Client: How does a nanobody grip a mostly helical surface where exposed leucines lie among charged side chains? My target is a Nitrobacteraceae transcriptional regulator with an XRE-family HTH domain, possibly just one domain of the protein.

Target: MRKAGDDIVKDTFGRKVRELRLSLSMSQADLADRTETRQAFISEIERGEANPTLDSILRIATALGVEVVELFDSRQ

Starting nanobody: QVQLQESGGGLVQAGGSLRLSCAASGSLSSSAAMGWYRQAPGKQREFVAISNNQEATYAGSVKGRFTISRDNAKNTVYLQMNSLEPEDTAVYYCNVVQRRRQYWGQGTQVTVSA

The predicted pose of the binder on its target:
């Protein structure tokens, strides 16, 4: 069961991660390697189904070459 | 447009050290991801390390032996490779990610002899 408020934030994060990863021609496995995590976790993140730690979020932002705030920007 | 030039590769005995450099031409943002990959003959390209100067992620096989660092004044990223093993033999490629683009260097050969 999804919580309404948490789901919106997780959906935004997942969508931004997927959009940036795809714009860089990275596979989910590539991103997982760059972030010391499993491909399955990247997939869960992109579907809005994960609850990543702050450290995981920081590693993802670093791997994608963006600031953390960009991963939570609901525009575009 | 970013162009990358690696240097510092060579032949070294097991247990030795090398420092790789990658100089970037063009403008780098403060959030640019800079890092290293490697490819041994007959193997897939594999991740080695990525970071800015404050945070770094390393492949498990190199953690504790390799250190990535960056000199912003020179637009250069370094990979200090210590305690080298024959299994570290590969072509090492510089990688930069910024502004929704990926850039790769031409590679520099590292050969570690027993």

Consultant: It has to cover nonpolar residues, such as the target's Leu20 and Leu24, while offering polar partners to any charges it shields from water. All structures and binding effects here come from computation and are not experimental findings. Numbering runs sequentially along each chain and follows no antibody scheme.

Client: The first round changes the binder's Arg100 to Gln. What happens?

Consultant: This CDR3 arginine rests on the target's Leu20 and forms a salt bridge with Glu70, though it lies near the like charge of Lys16. The mutation is predicted to be strongly deleterious, with no reliable bound pose. Losing the salt bridge probably outweighs any relief from repulsion.

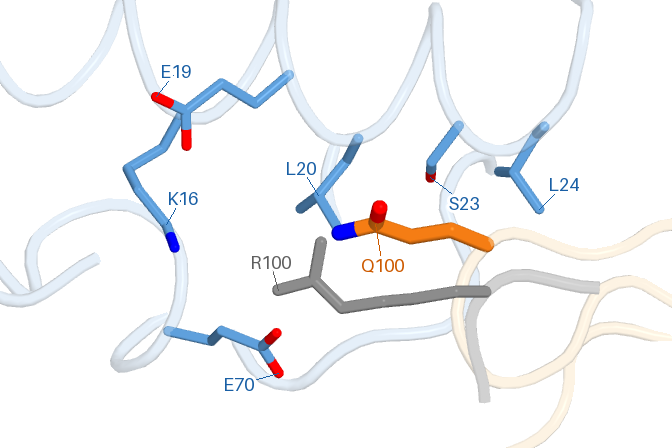
Arg100 to Gln is overlaid on the earlier pose, with the old side chain gray, the new one orange, and target residues including Lys16, Leu20 and Glu70 blue. Here and below, any dashes link polar atoms that lie close in one sampled model; the text follows the consensus of the predictions, so the two can differ.

Client: What about Ser30 to Asn with Val97 to Leu?

Consultant: Ser30 in CDR1 grazes the target's Glu67, and Val97 in CDR3 sits against its Leu24. Computed binding goes down sharply, and the nanobody's placement becomes uncertain. Leucine may be too bulky, but either mutation could be responsible.

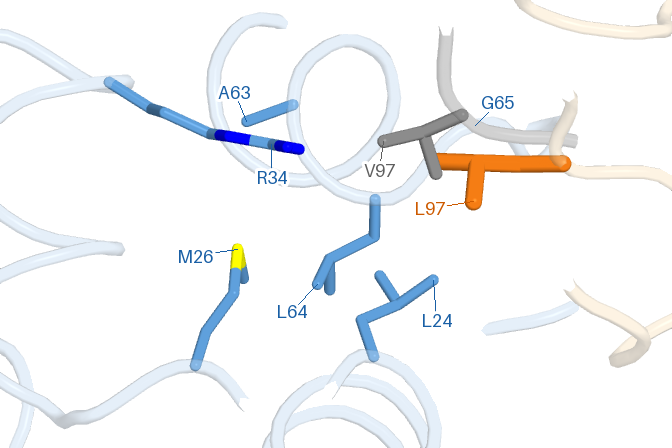
Val97 to Leu is shown near target Leu24, Met26 and Leu64.

Client: And Tyr58 to Asn with Arg100 to Ile?

Consultant: Tyr58 in CDR2 brushes the target's Glu36, while Arg100 meets its Leu20 and Glu70. The pair ranks far lower, without a dependable pose, so the starting design remains the running best. Isoleucine cannot form a salt bridge, a plausible cause, although losing the tyrosine may contribute.

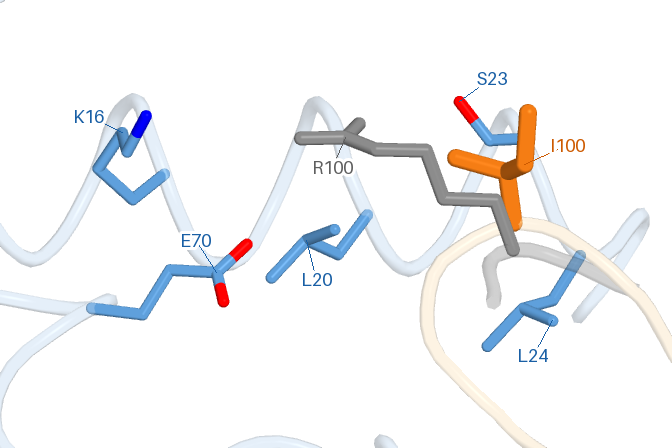
Arg100 to Ile appears beside target Lys16, Leu20 and Glu70.

Client: How does Gln98 to Asn fare?

Consultant: Gln98 in CDR3 has no lasting contact with the target. Predicted affinity is higher, and this becomes the running best. The shorter asparagine has no steady partner either, so the contacts do not explain the gain.

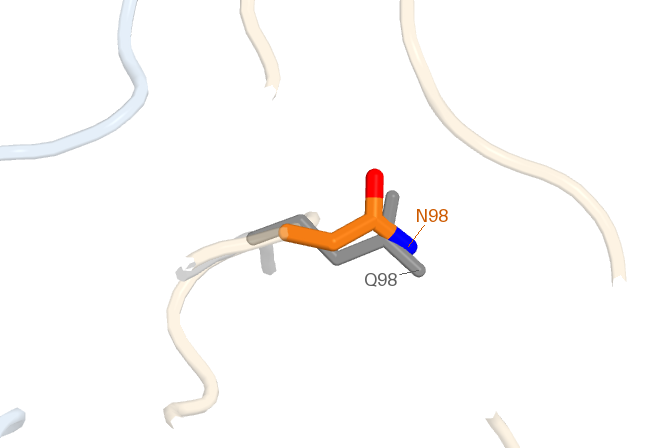
Gln98 to Asn is shown with no target residue close enough to draw.

Client: With Asn98 in place, what does Ile50 to Ala do?

Consultant: Ile50 in CDR2 leans against the target's Arg34. The modelled interface deteriorates. Alanine scarcely reaches Arg34, while the binder's Thr57 gains packing and a hydrogen bond to that residue's backbone, and the backbone of its Tyr58 bonds to target Glu36. These additions apparently cannot replace the larger side chain, and Ile50 stays.

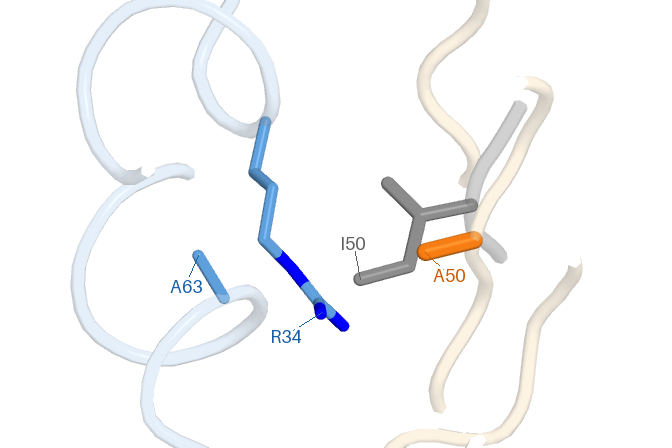
Ile50 to Ala is drawn with target Arg34 and Ala63.

Client: What follows from Ser31 to Ile?

Consultant: Ser31 in CDR1 hydrogen bonds to the backbone of target Gly65 and lies against Val66 and Glu67. Predicted affinity is far lower, and no convincing pose emerges. Isoleucine removes the hydroxyl and adds bulk, which probably suits this close approach to a loop poorly.

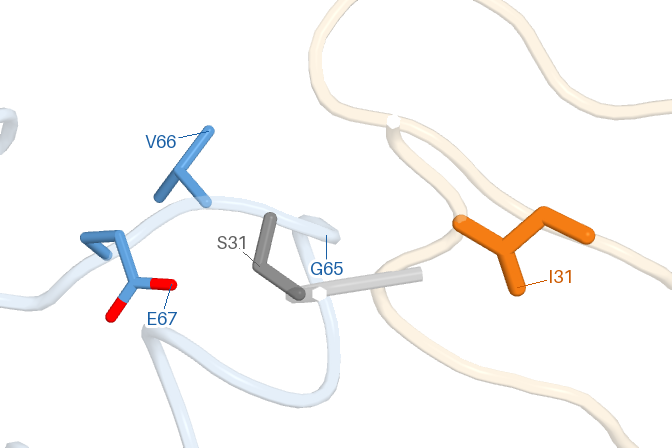
Ser31 to Ile is overlaid on the earlier pose beside target Gly65, Val66 and Glu67.

Client: Suppose the mutations are Ile50 to Met and Arg100 to Val?

Consultant: In the running best, Ile50 meets target Arg34, while Arg100 covers target Leu20 and now pairs with Glu19. The variant ranks lower. Met50 reaches the target's Arg34, Thr62 and Ala63, but Val100 only skims Leu20, Ser23 and Leu24. The binder's Thr57 and Tyr58 gain hydrogen bonds, and Val97 reaches target Leu64. The lost salt bridge may outweigh these gains, though the two mutations cannot be separated.

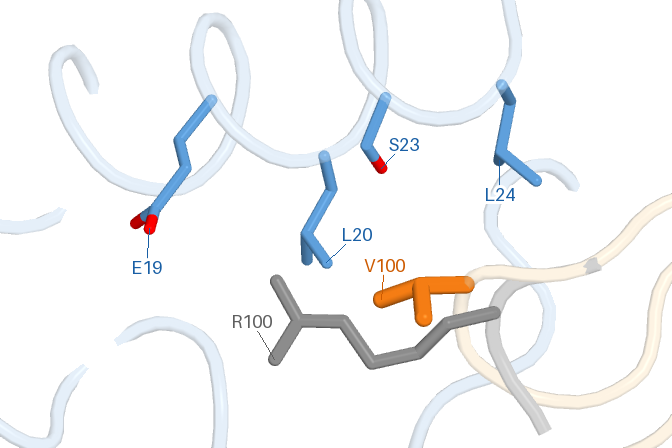
Arg100 to Val is shown with target Glu19, Leu20, Ser23 and Leu24.

Client: And Arg100 to Tyr alone?

Consultant: The arginine again starts out against target Glu19 and Leu20. Computed binding goes down steeply, leaving no trustworthy pose. An aromatic ring offers packing surface, but presumably cannot stand in for the positive charge.

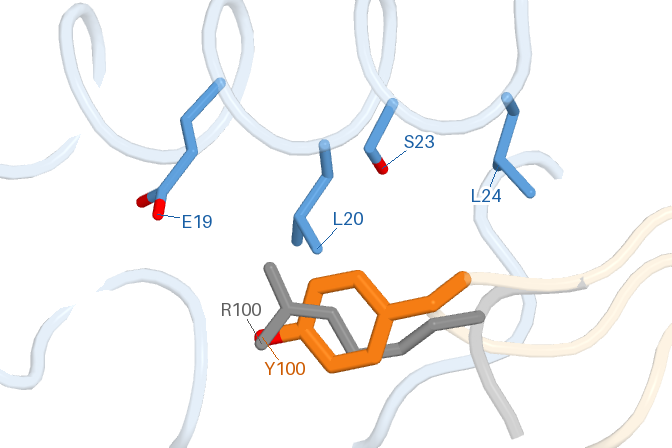
Arg100 to Tyr is overlaid on the earlier pose near target Glu19 and Leu20.

Client: What about Ala33 to Ser together with Arg101 to Lys?

Consultant: Ala33 in CDR1 lightly touches the target's Arg34, Thr62 and Gly65, and Arg101 in CDR3 grazes its Leu24. The modelled interface improves, and both mutations join Asn98 in the running best. Ser33 hydrogen bonds to Arg34, while Lys101 still only grazes Leu24. The added hydroxyl is a plausible explanation, but neither mutation is tested alone.

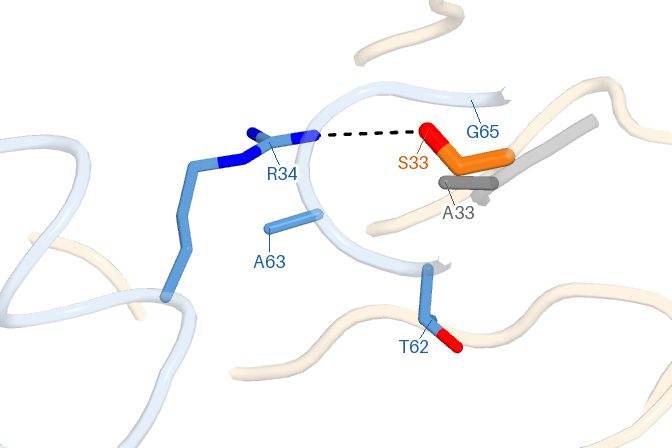
Ala33 to Ser appears among target Arg34, Thr62, Ala63 and Gly65.

Client: From there, how does Ser33 to Ile do?

Consultant: It replaces the serine that bonds to target Arg34, and is predicted to be strongly deleterious. The complex has no well-defined arrangement. Isoleucine cannot make that bond and probably crowds a space that accommodates alanine or serine.

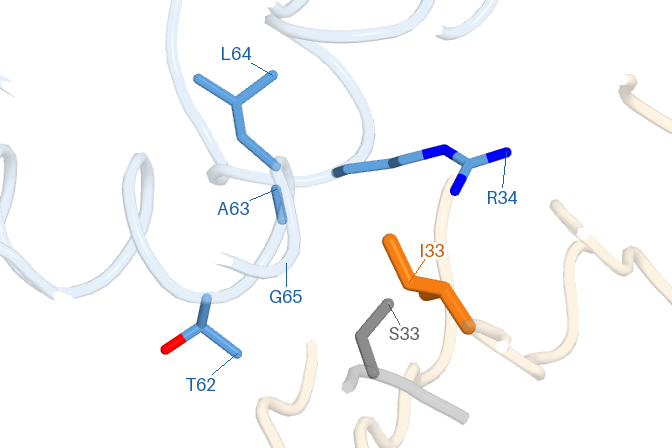
Ser33 to Ile is drawn near target Arg34, Thr62 and Leu64.

Client: What happens with Ser30 to Asn and Thr57 to Lys?

Consultant: Ser30 is in marginal contact with target Glu67, and Thr57 in CDR2 rests on target Glu36. This variant ranks far lower and cannot be placed reliably. Lysine might pair with Glu36, but the target's positive Arg34 and Arg59 are also nearby and could repel it. Asn30 may equally be responsible.

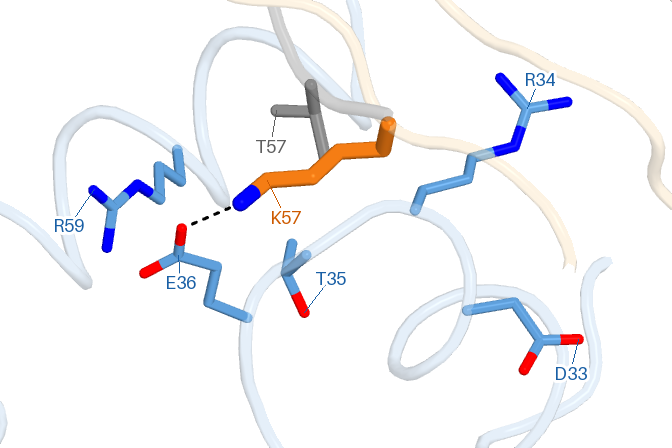
Thr57 to Lys is shown with target Arg34, Glu36 and Arg59.

Client: And Ser30 to Thr with Asn52 to Asp?

Consultant: Ser30 still brushes target Glu67, while Asn52 in CDR2 both packs against and hydrogen bonds to target Thr62. Predicted affinity is much lower, with no credible pose. Aspartate keeps roughly the same shape but exchanges a hydrogen bond donor for a charge, which may be costly to bury. The threonine's share is unknown.

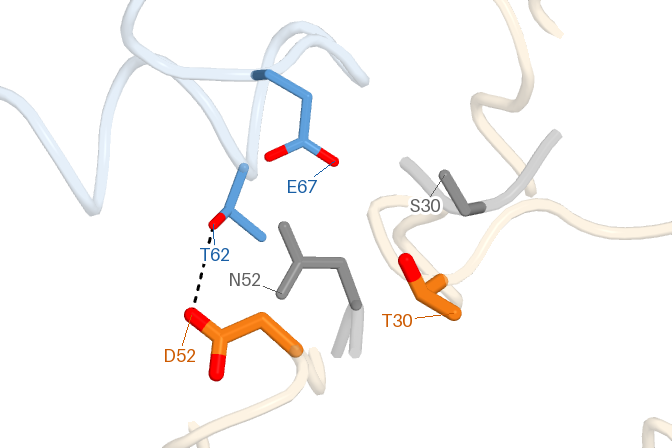
Asn52 to Asp and Ser30 to Thr appear with target Thr62 and Glu67.

Client: How about Asn52 to Gln with Tyr58 to His?

Consultant: Asn52 holds target Thr62, and Tyr58 just reaches target Glu36. The modelled interface deteriorates badly, and the pose is unresolved. Glutamine's extra carbon could push the amide out of bonding position, although the histidine may also matter.

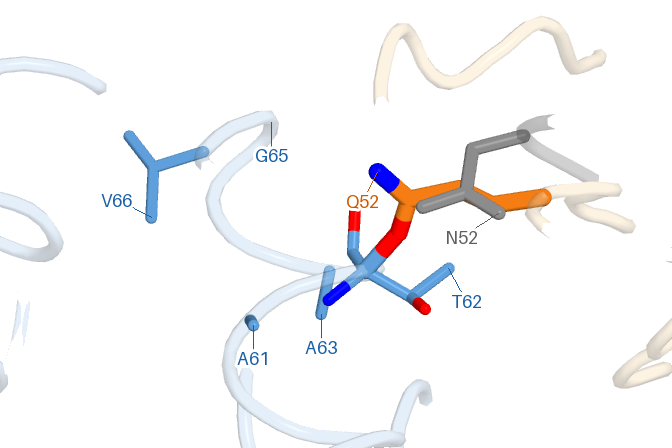
Asn52 to Gln is drawn near target Ala61, Thr62 and Ala63.

Client: What does Gln102 to Val do?

Consultant: Gln102 in CDR3 hydrogen bonds to the backbone of target Leu24. Computed binding goes down a long way, and no dependable pose remains. Valine might seem a natural neighbor for leucine, but the partner that counts here is probably the backbone, which needs a polar group.

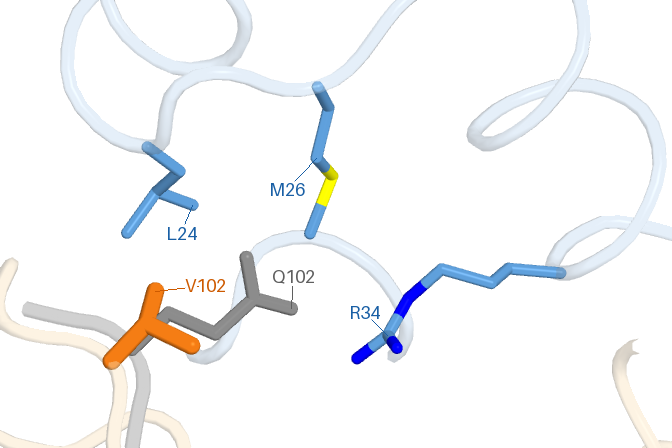
Gln102 to Val is overlaid on the earlier pose beside target Leu24, Met26 and Arg34.

Client: And Ser33 to Pro?

Consultant: Ser33 supplies a hydrogen bond to target Arg34. The proline variant ranks far lower. Pro33 only skims the target's Thr62 and Ala63, and the binder's Ser31 loses its hold on Gly65, Val66 and Glu67. Besides removing the hydroxyl, proline's rigid ring may reshape CDR1.

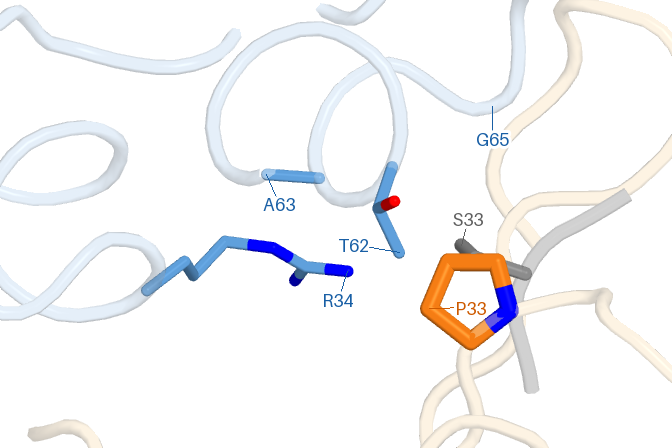
Ser33 to Pro is shown among target Arg34, Thr62, Ala63 and Gly65.

Client: What about Asn98 to Gln, which restores the starting residue?

Consultant: Asn98 has no steady partner on the target. The reversal is predicted to be beneficial and gives a new running best, keeping Ser33 and Lys101. Gln98 merely brushes target Gly65, but Ser33 gains a hydrogen bond to the backbone of target Thr62, and Val97 and Gln102 settle against target Leu64 and Leu24, respectively. Since the opposite mutation ranks higher in the starting design, the effect probably depends on the surrounding loop residues.

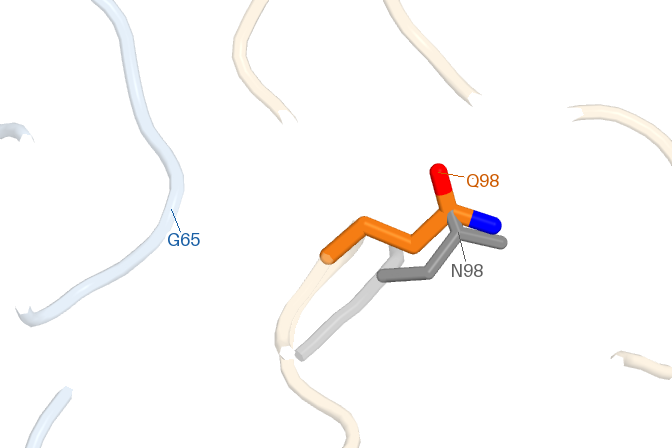
Asn98 to Gln appears beside target Gly65.

Client: How does Arg100 to Tyr fare in this background?

Consultant: Arg100 pairs with target Glu19, rests on Leu20 and lies near Lys16. Predicted affinity is far lower. Tyr100 keeps the Leu20 contact and hydrogen bonds to target Glu70, but target Thr62 loses its backbone bond with Ser33 and its packing with Ile50. A neutral hydrogen bond seems a poor substitute for the salt bridge.

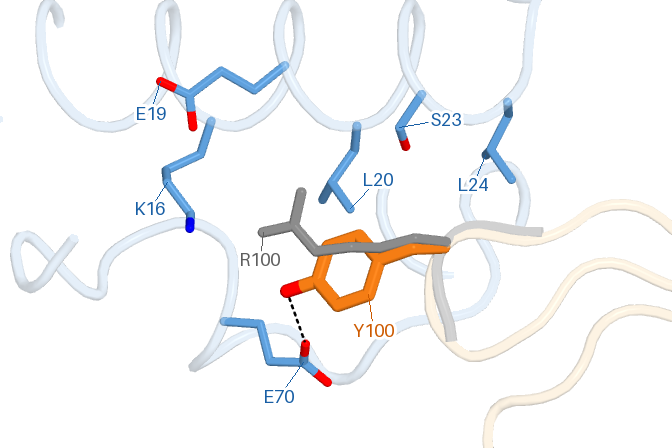
Arg100 to Tyr is drawn with target Lys16, Glu19, Leu20 and Glu70.

Client: And Asn52 to Tyr?

Consultant: Asn52 sits against target Thr62 and hydrogen bonds to it. The mutation is predicted to be strongly deleterious, with no reliable pose. The large ring probably cannot fit where the short amide makes its bond.

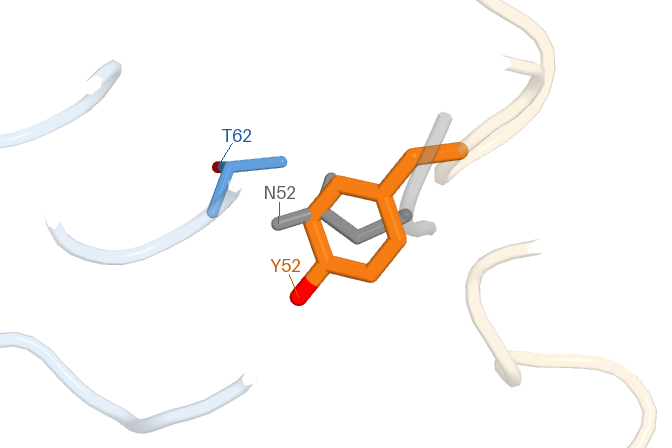
Asn52 to Tyr is shown beside target Thr62.

Client: Which design is best overall?

Consultant: The one carrying Ala33 to Ser and Arg101 to Lys, with Gln98 restored. It ranks far higher than the start, and its interface is predicted with confidence.

Final nanobody: QVQLQESGGGLVQAGGSLRLSCAASGSLSSSASMGWYRQAPGKQREFVAISNNQEATYAGSVKGRFTISRDNAKNTVYLQMNSLEPEDTAVYYCNVVQRRKQYWGQGTQVTVSA

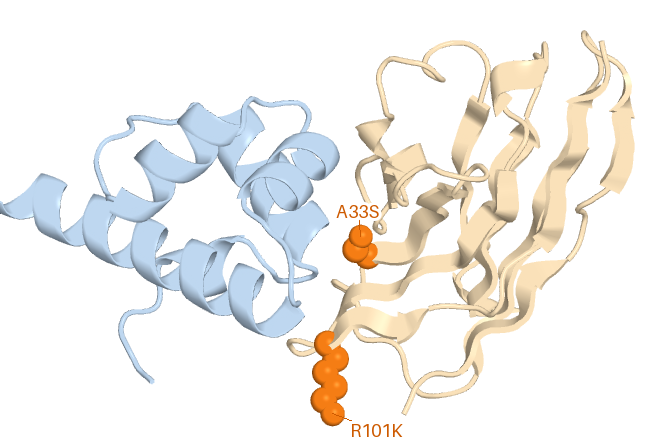
The whole final complex has the target in pale blue and the binder in pale orange, with the changed side chains, Ser33 and Lys101, as orange spheres.

Client: So what does this target want from a binder?

Consultant: The predictions favor surrounding the target's Arg34 with hydrogen bonds from the binder's Ser33, Tyr37 and Asn95, and with packing from Phe47 and Ile50, where alanine seems too small. Along the target's stretch from Thr62 to Glu67, they favor small polar side chains: Ser33 and Asn52 bond to Thr62, Ser31 to the Gly65 backbone, and Ser30 to Glu67. The binder's Thr57 rests on target Glu36, with which Lys63 forms a salt bridge.

In CDR3, they favor compact, nonpolar Val97 against target Leu24 and Leu64, an amide at position 102 for the Leu24 backbone, and the long, positive Arg100, which covers target Leu20 while reaching a glutamate.

They disfavor bulk at binder positions 31, 33 and 52, proline at 33, valine at 102, and every neutral replacement tried at 100. The evidence at positions 30, 57, 58, 97 and 101 comes only from paired mutations, and that for 37, 47, 63 and 95 only from contacts. Position 98 is best judged afresh whenever the loops around it change.